Shaping a nanobody against a Marinomonas methyltransferase

A protein surface that mixes charged side chains, hydrophobic patches and exposed backbone poses a chemical problem: a binder must cover the greasy parts while compensating the polar groups for the water they lose. Here that surface is formed by helices and loops of methylated-DNA--protein-cysteine methyltransferase, a DNA repair protein from Marinomonas.

Target sequence: MTNQPIDRFKSQVLLILSEIPKGECIAYGELAKLAGFPGYARQVGQLMKNLPKDTKLPWHRVVNAQRRISFAENTDGYLRQKERLEQEGWLIVGTRLTNHTPPSRQKPEQSQ

Starting nanobody: QVQLVESGGGLVQPGGSLRLSCAASGFRLIFSVSTWVRQAPGKGPEWIADIIGGGTTYRDDSTKGRFTISRDNAKNTLYLQMTSLKPEDTALYYCTARPLLSSPGGGPSDYRGPGTQVTVSS

Backbone model:
Amino acid sequence: MTNQPIDRFKSQVLLILSEIPKGECIAYGELAKLAGFPGYARQVGQLMKNLPKDTKLPWHRVVNAQRRISFAENTDGYLRQKERLEQEGWLIVGTRLTNHTPPSRQKPEQSQ
Amino acid sequence: QVQLVESGGGLVQPGGSLRLSCAASGFRLIFSVSTWVRQAPGKGPEWIADIIGGGTTYRDDSTKGRFTISRDNAKNTLYLQMTSLKPEDTALYYCTARPLLSSPGGGPSDYRGPGTQVTVSS
Repeated sequence: MTNQPIDRFKSQVLLILSEIPKGECIAYGELAKLAGFPGYARQVGQLMKNLPKDTKLPWHRVVNAQRRISFAENTDGYLRQKERLEQEGWLIVGTRLTNHTPPSRQKPEQSQ
Repeated sequence: QVQLVESGGGLVQPGGSLRLSCAASGFRLIFSVSTWVRQAPGKGPEWIADIIGGGTTYRDDSTKGRFTISRDNAKNTLYLQMTSLKPEDTALYYCTARPLLSSPGGGPSDYRGPGTQVTVSS
């Protein structure tokens, strides 16, 4: 189908991206690594930015290595990604995705 | 909840073959870096091979021609095909995995199975 490395890179990244489950996320560099192109985090970021605005691909599940939204706070991109991540169970503090504790698991008052 | 379970080891004569399996539960191997490691008595662990995401593999040169790592994504199972076995291949063989996805309930951790014994002896 494609004979060029850039076409293989795009197809592999998009294939893996399409498989990422709701409620999970991955760093740009790890997505590149899974696609077979370790070290291509920046190129993954560019690919995400160039996706069509109406894409069904879960681009919002891709974050930076510090588990942060890469868009500056209160930009359109940030607000769109934040909303989608929150709907999937993430707590967003500034740009950071945090591991919040769902109320249903607080049976043990034994912890802090 | 997360579990790696190896099987397929045993006693085999030199020149023989074995296929080891590592069944994973609680996460999907396709989203991980998965590895076979062996450890002989009195020696440190020896990396054999790993397989990453889309199927890229990396192997140690000393076993390159005899051992092949593979993965069945539908069965969520890692394999090590071993051929031309030698007495020096006698070891405990175990799999490890580093999941690369994160979720709200927790971060990824490295996992290791209990291993399966391979003994190569005449």

All structures and outcomes here are computed predictions, not laboratory measurements. Numbering runs sequentially along each chain and follows no antibody scheme. Each variant changes the best nanobody so far, called the template, in its binding loops, CDR1 to CDR3.

Leu101Met/Ser103Lys/Pro104Ser alters CDR3, where Leu101 rests on target Glu24 and Ile26, Ser103 on target Glu24, and Pro104 on target Gly89 and Trp90. The predicted outcome is a loss of affinity. The variant cannot be placed reliably on the target, so no single change can be blamed.

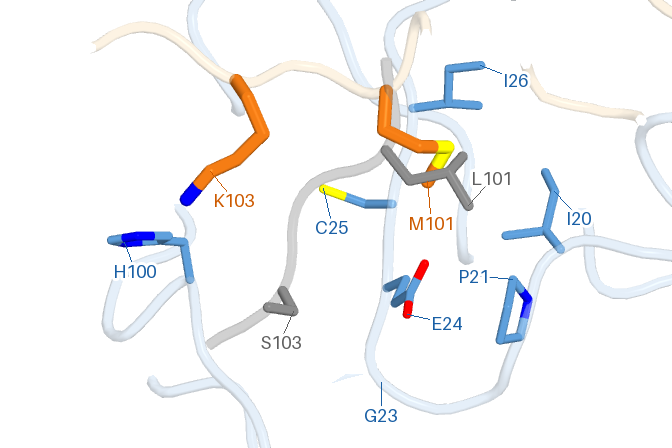
Leu101Met/Ser103Lys near target Glu24 and Ile26, with old side chains gray, new ones orange and target residues blue. Dashes in these pictures mark polar contacts in a single prediction; some don't hold up in repeat predictions, and the text doesn't count them.

Leu100Phe replaces a CDR3 leucine lying against target Glu30 and Leu34. Computed affinity is compromised, and no dependable binding geometry emerges. A rigid aromatic ring may fit this helix face less well than leucine.

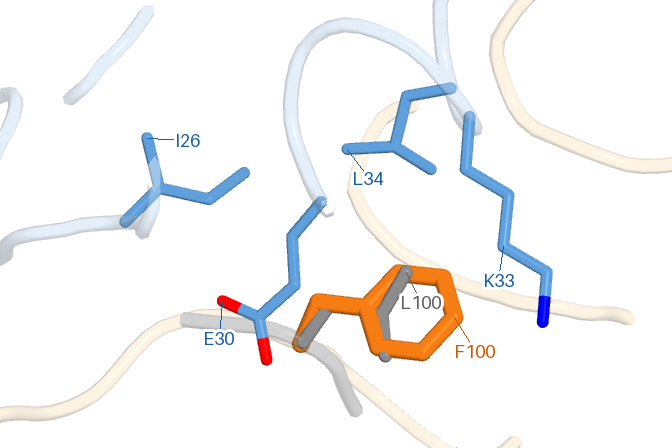
Leu100Phe near target Glu30 and Leu34.

Ile52Val/Pro99Arg/Pro104Ala spans CDR2 and CDR3. Ile52 touches target Lys33 and Leu34, Pro99 has no lasting partner, and Pro104 meets target Gly89 and Trp90. The variant is predicted to rank far above the template and replaces it. Val52 keeps target Leu34, and Arg99 forms a salt bridge with target Glu24. Ala104 retains the packing and adds backbone hydrogen bonds to target Gly23 and Asn99. Unlike proline, alanine has a backbone NH to donate, which may help, although the three changes share the credit.

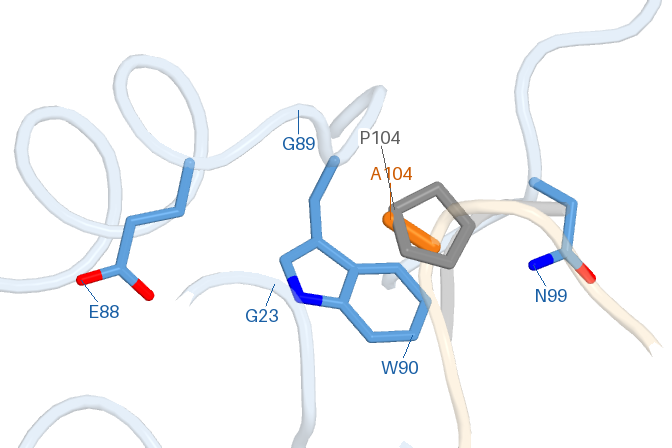
Pro104Ala near target Gly23, Trp90 and Asn99.

Ser32Lys/Arg98His replaces a CDR1 serine that grazes target Leu34 and a CDR3 arginine near the similarly charged target Lys33. The prediction is a loss of affinity. The binder sits differently, with Lys32 salt-bridged to target Glu24 and His98 making no persistent contact. The new bridge apparently fails to repay the rearrangement.

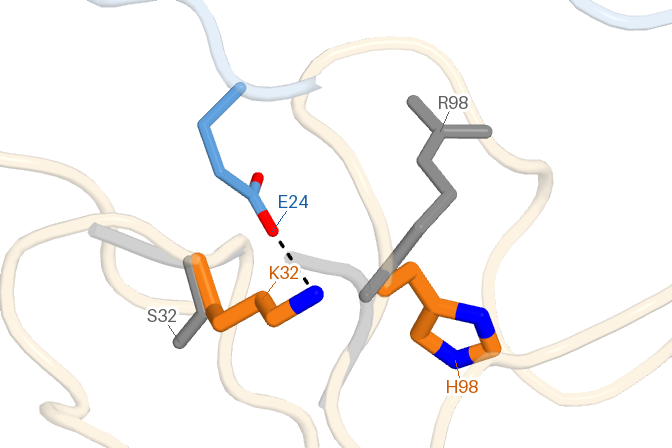
Ser32Lys/Arg98His with target Glu24, the old binder overlaid on the new pose.

Leu100Asp puts a carboxylate where leucine covers target Glu30 and Leu34. Modelled affinity is severely compromised, and the binder's placement is uncertain. Aspartate probably both gives up hydrophobic contact and repels the target glutamate.

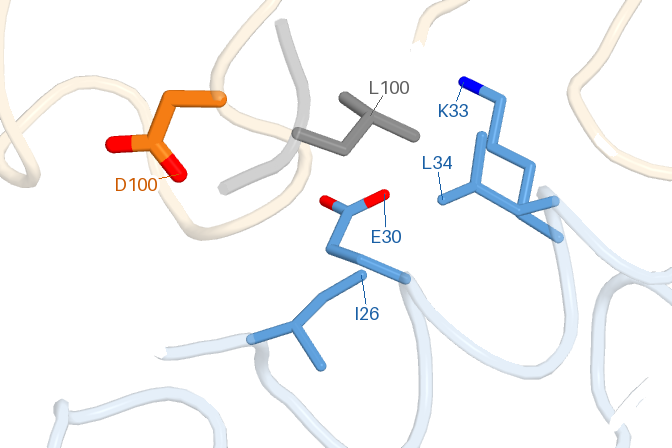
Leu100Asp overlaid on the earlier design's pose, near target Glu30 and Leu34.

Leu101Trp enlarges a side chain now nestled among target Ile20, Glu24 and Ile26. The binder is expected to rank far below the template. No trustworthy complex results, perhaps because the indole ring is too large for this space.

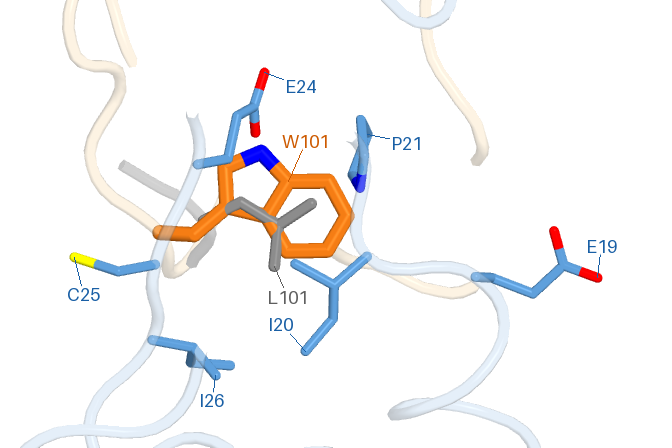
Leu101Trp near target Ile20, Glu24 and Ile26.

Ala104Met/Gly105Tyr enlarges two small residues. Ala104 bonds to target Gly23 and Asn99 and lies against Gly89 and Trp90, while binder Gly105 only brushes target Asn99. The predicted outcome is a gain of affinity, and both changes carry forward. Met104 packs against target Gly23, Gly89, Trp90 and His100, with backbone bonds to Gly23 and His100. Tyr105 covers target His100, Thr101 and Pro102, and binder Ser102 gains a hydrogen bond to target Arg67. Broader coverage of these loops may explain the pair's advantage.

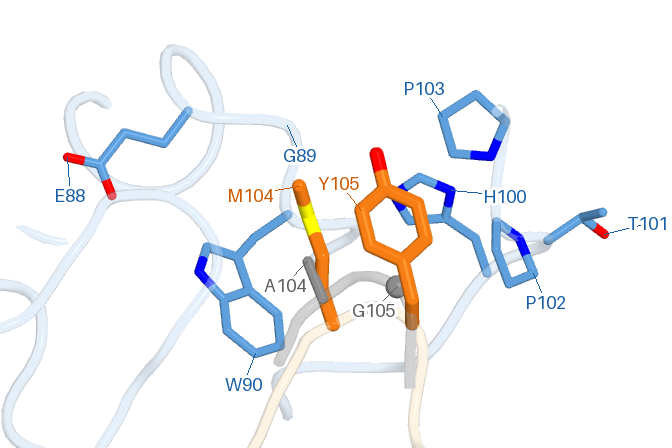
Ala104Met/Gly105Tyr near target Trp90, His100 and Pro102.

Ser102Val/Met104Ala/Tyr105Arg alters those two residues beside target His100, plus the serine bonded to target Cys25 and Arg67. Computed affinity is compromised. Val102 keeps the backbone bond to target Cys25 and touches Arg67 and Trp90, but has no hydroxyl to offer. Ala104 loses target His100, Arg105 finds no stable partner, and binder Ser103 loses its backbone bond to target Arg67. Any of these losses could contribute.

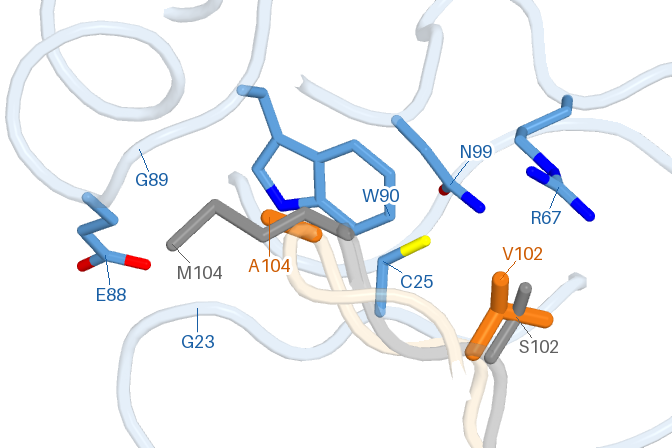
Ser102Val/Met104Ala near target Cys25, Arg67 and Trp90.

Gly54Ala/Leu101Ile changes a CDR2 glycine whose backbone bonds to target Leu34, and the leucine against target Ile20, Glu24 and Ile26. The binder is predicted to rank alongside the template, which stays. Ala54 keeps its bond and reaches target Gln12, and binder Leu100 adds target Lys33. However, Ile101 loses target Ile20, and the hydrogen bonds to target Arg67 disappear. Gains and losses plausibly cancel.

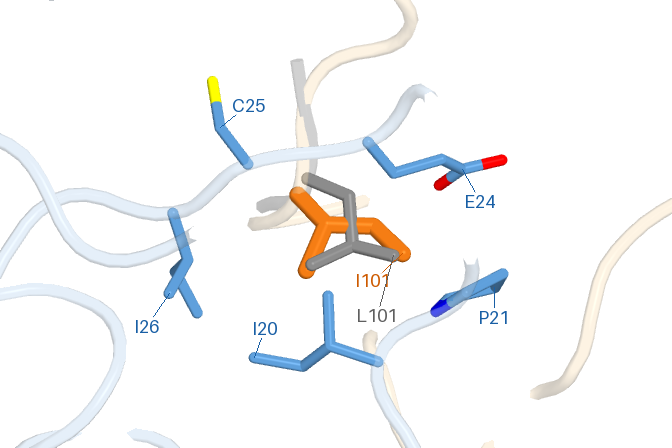
Leu101Ile near target Ile20, Glu24 and Ile26.

Leu101Tyr/Ser103His/Met104Gln replaces the same leucine, a serine whose backbone bonds to target Arg67, and the methionine against target Trp90 and His100. The predicted outcome is a large loss of affinity. There is no reliable geometry to interpret, but Leu101Trp suggests that the aromatic ring is a liability.

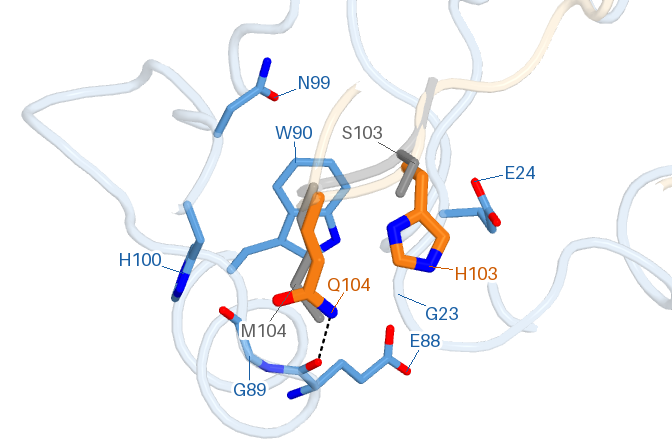
Ser103His/Met104Gln near target Glu24, Trp90 and His100.

Gly55Ile adds a side chain at a CDR2 position with no persistent target contact. Modelled affinity is improved, and this becomes the template. Ile55 settles against target Gly36 and Pro38. Binder Val52 shifts from target Leu34 to Lys33, binder Gly54 loses its bond to target Leu34, and binder Phe31 leaves target Pro21. The new hydrophobic contact seems to outweigh these losses.

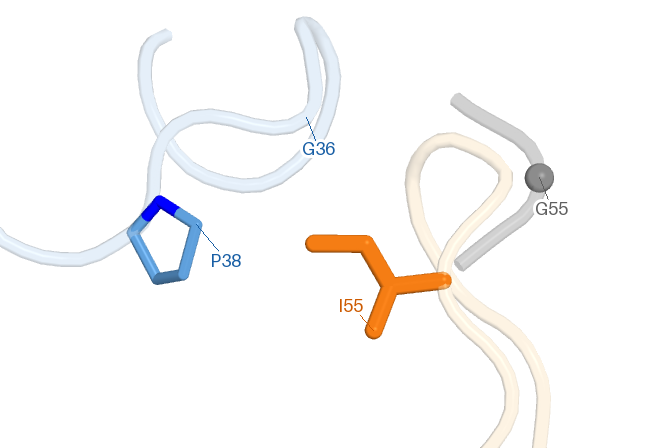
Gly55Ile near target Gly36 and Pro38, the old binder overlaid on the new pose.

Tyr105Met removes a ring that now rests only on target His100. The binder is expected to rank level with the template, so tyrosine stays. Met105 merely skims that histidine, binder Met104 gains target Glu88, and binder Ser102 loses its bond to target Arg67. The ring appears dispensable.

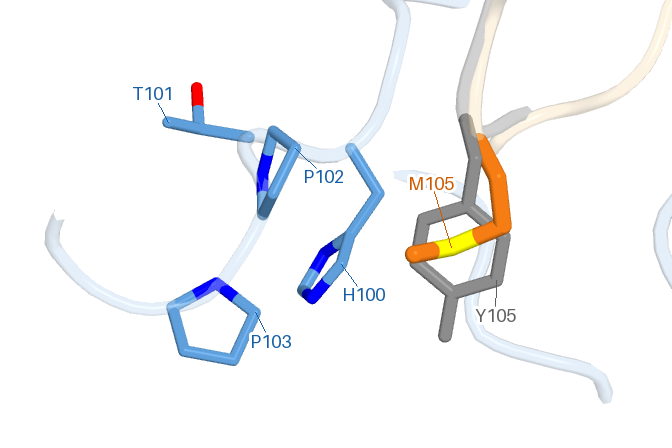
Tyr105Met near target His100, Thr101 and Pro102.

Met104Lys/Tyr105Thr changes both residues that lean on target His100. The prediction is essentially no change in affinity, and the template is kept. Lys104 preserves the backbone bonds, lies along target Gly23, Gly89 and Trp90, and hydrogen-bonds to the backbone of target Glu88. Thr105 hardly reaches the histidine. Lysine's long hydrocarbon stem probably stands in for methionine.

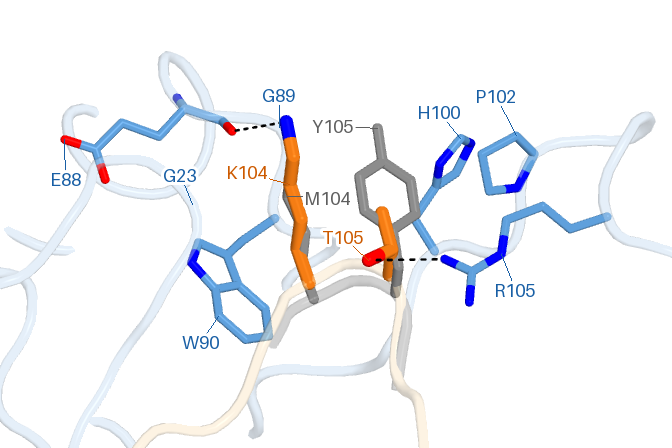
Met104Lys/Tyr105Thr near target Glu88, Trp90 and His100.

Leu101Tyr/Ser102Ile/Met104Pro replaces the leucine beside target Ile26, the serine bonded to target Cys25 and Arg67, and the methionine bonded to target Gly23 and His100. The binder is predicted to rank far below the template. Tyr101 adds target Pro21, but binder Phe31 loses target Ile20. Ile102 trades the hydrogen bond to target Arg67 for packing, and Pro104 loses the bond to target Gly23. Crowding by tyrosine and the missing polar bonds could both matter.

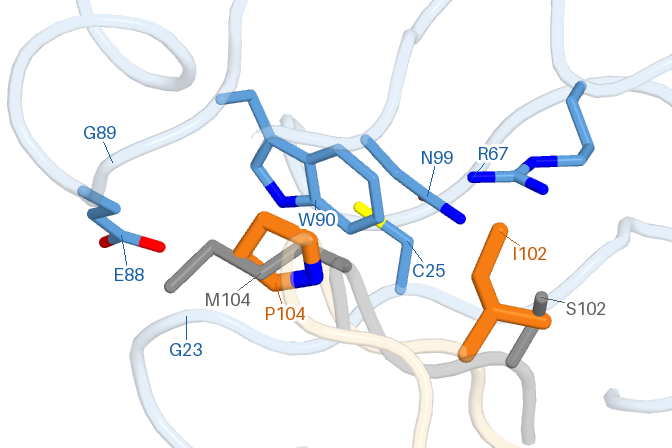
Ser102Ile/Met104Pro near target Gly23, Cys25 and Arg67.

Met104Leu introduces a branched side chain where methionine touches target Gly23, Gly89, Trp90 and His100. Computed affinity is about unaltered, and methionine stays. Leu104 keeps all but the histidine, which binder Tyr105 also leaves, and binder Ser102 loses its bond to target Arg67. Contact with target His100 therefore seems optional.

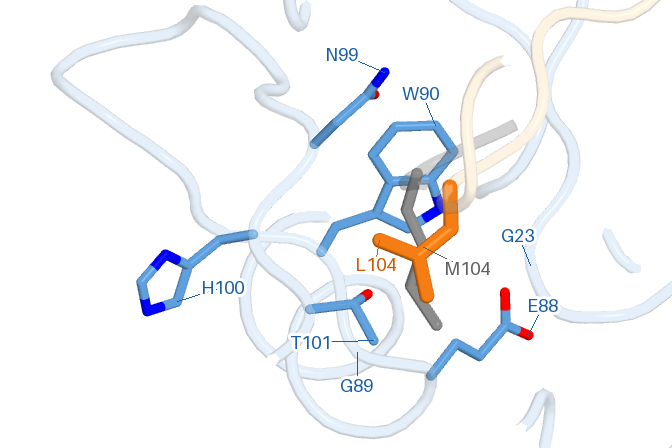
Met104Leu near target Gly89, Trp90 and His100.

Arg28Asp/Val52Tyr/Leu100Ile involves all three loops. Arg28 forms a salt bridge with target Glu19, Val52 touches target Lys33, and Leu100 covers target Glu30 and Leu34. The predicted outcome is a large loss of affinity. Asp28 has no lasting partner, Tyr52 bonds to target Glu30 while touching Lys33 and Leu34, and binder Ile100 exchanges target Leu34 for Ile26. Binder Phe31 gains target Leu34, while binder Ile55 loses target Gly36. Reversing the charge opposite a glutamate is a likely cost, though its effect is not isolated.

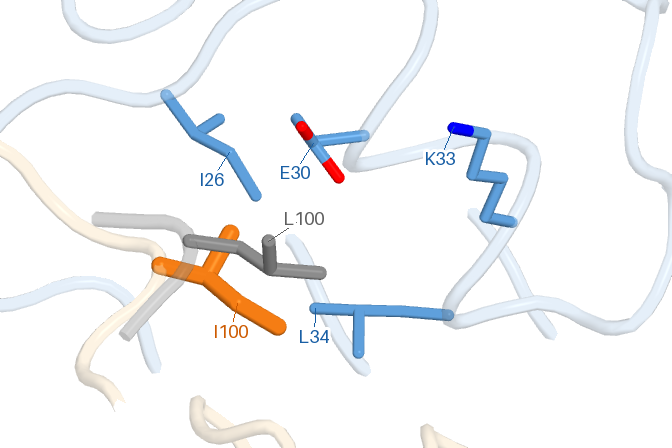
Leu100Ile near target Ile26, Glu30 and Leu34.

Met104Ala, now on its own, trims the side chain lying against target Gly23, Gly89, Trp90 and His100. The binder is expected to rank alongside the template, which is retained. Ala104 keeps the backbone bonds and still meets target Gly89 and Trp90, although binder Ser102 loses its bond to target Arg67. Side-chain length seems to matter little here.

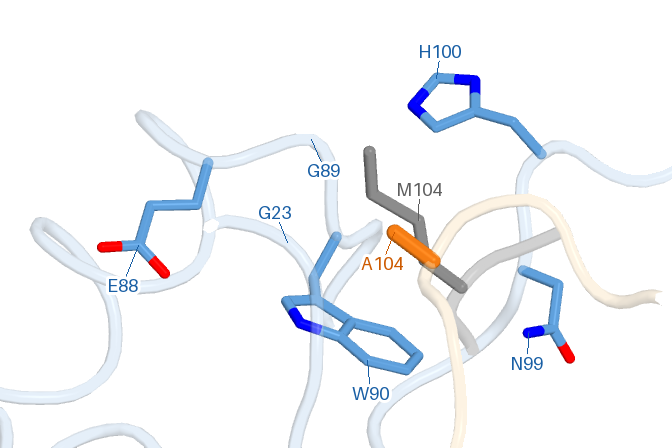
Met104Ala near target Gly23, Trp90 and His100.

Met104Pro/Tyr105Arg again replaces the pair resting on target His100. Modelled affinity is roughly unaltered, and neither change is kept. Pro104 retains target Gly89, Trp90 and the backbone bond to His100, but loses Gly23. Binder Arg105 grazes target Asn99, binder Phe31 regains target Pro21, and binder Leu101 leaves target Ile20. Even the bond to target Gly23 appears expendable in this template. By inference, the earlier losses involving these substitutions owe more to binder positions 101 and 102.

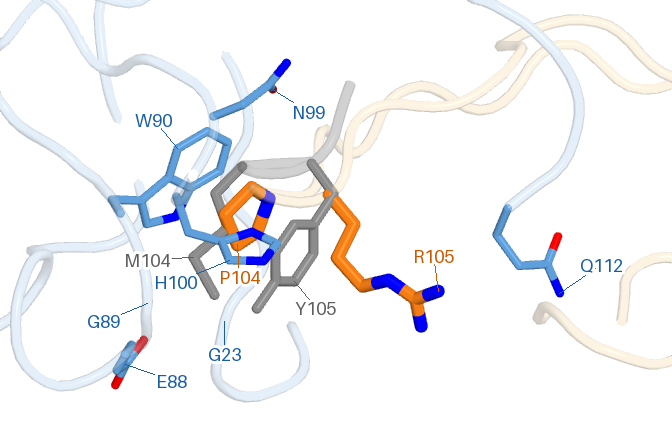
Met104Pro/Tyr105Arg near target Trp90, Asn99 and His100.

The best design overall carries Ile52Val/Gly55Ile/Pro99Arg/Pro104Met/Gly105Tyr. It is predicted to rank far above the start, and its interface is modelled with confidence.

Final sequence: QVQLVESGGGLVQPGGSLRLSCAASGFRLIFSVSTWVRQAPGKGPEWIADIVGGITTYRDDSTKGRFTISRDNAKNTLYLQMTSLKPEDTALYYCTARRLLSSMYGGPSDYRGPGTQVTVSS

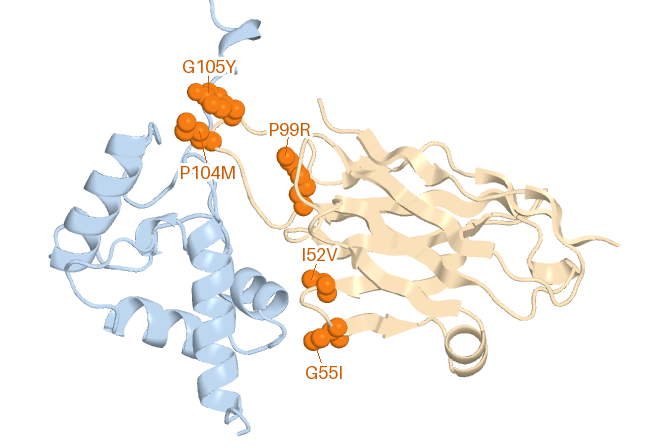
The whole final complex, with the target pale blue, the binder pale orange and side chains that differ from the start as orange spheres.

The predictions favor an interface centered on binder positions 100 to 102. Position 100 prefers leucine against target Glu30 and Leu34, and fares worse with phenylalanine and far worse with aspartate. Position 101 suits leucine, or perhaps isoleucine, against target Glu24 and Ile26, while every variant with an aromatic there ranks far lower. Binder Ser102 pairs with the backbone of target Cys25. Its bond to target Arg67 can lapse, but valine and isoleucine at 102 occur only in losing combinations, so serine is the safer choice.

Around this core, the predictions favor binder Ile55 against target Gly36 and Pro38, the one gain traced to a single change. They also support keeping binder Arg28 opposite target Glu19, with binder Ile30 and Phe31 packed nearby. Binder Val52 and Arg99 belong to the largest gain, although the arginine's salt bridge is absent from the final interface. Binder positions 104 and 105 are permissive: quite different residues at 104 maintain contact with target Gly89 and Trp90, and 105 needs no ring. The main things to avoid are aromatic bulk at 100 and 101 and negative charge facing the target's glutamates.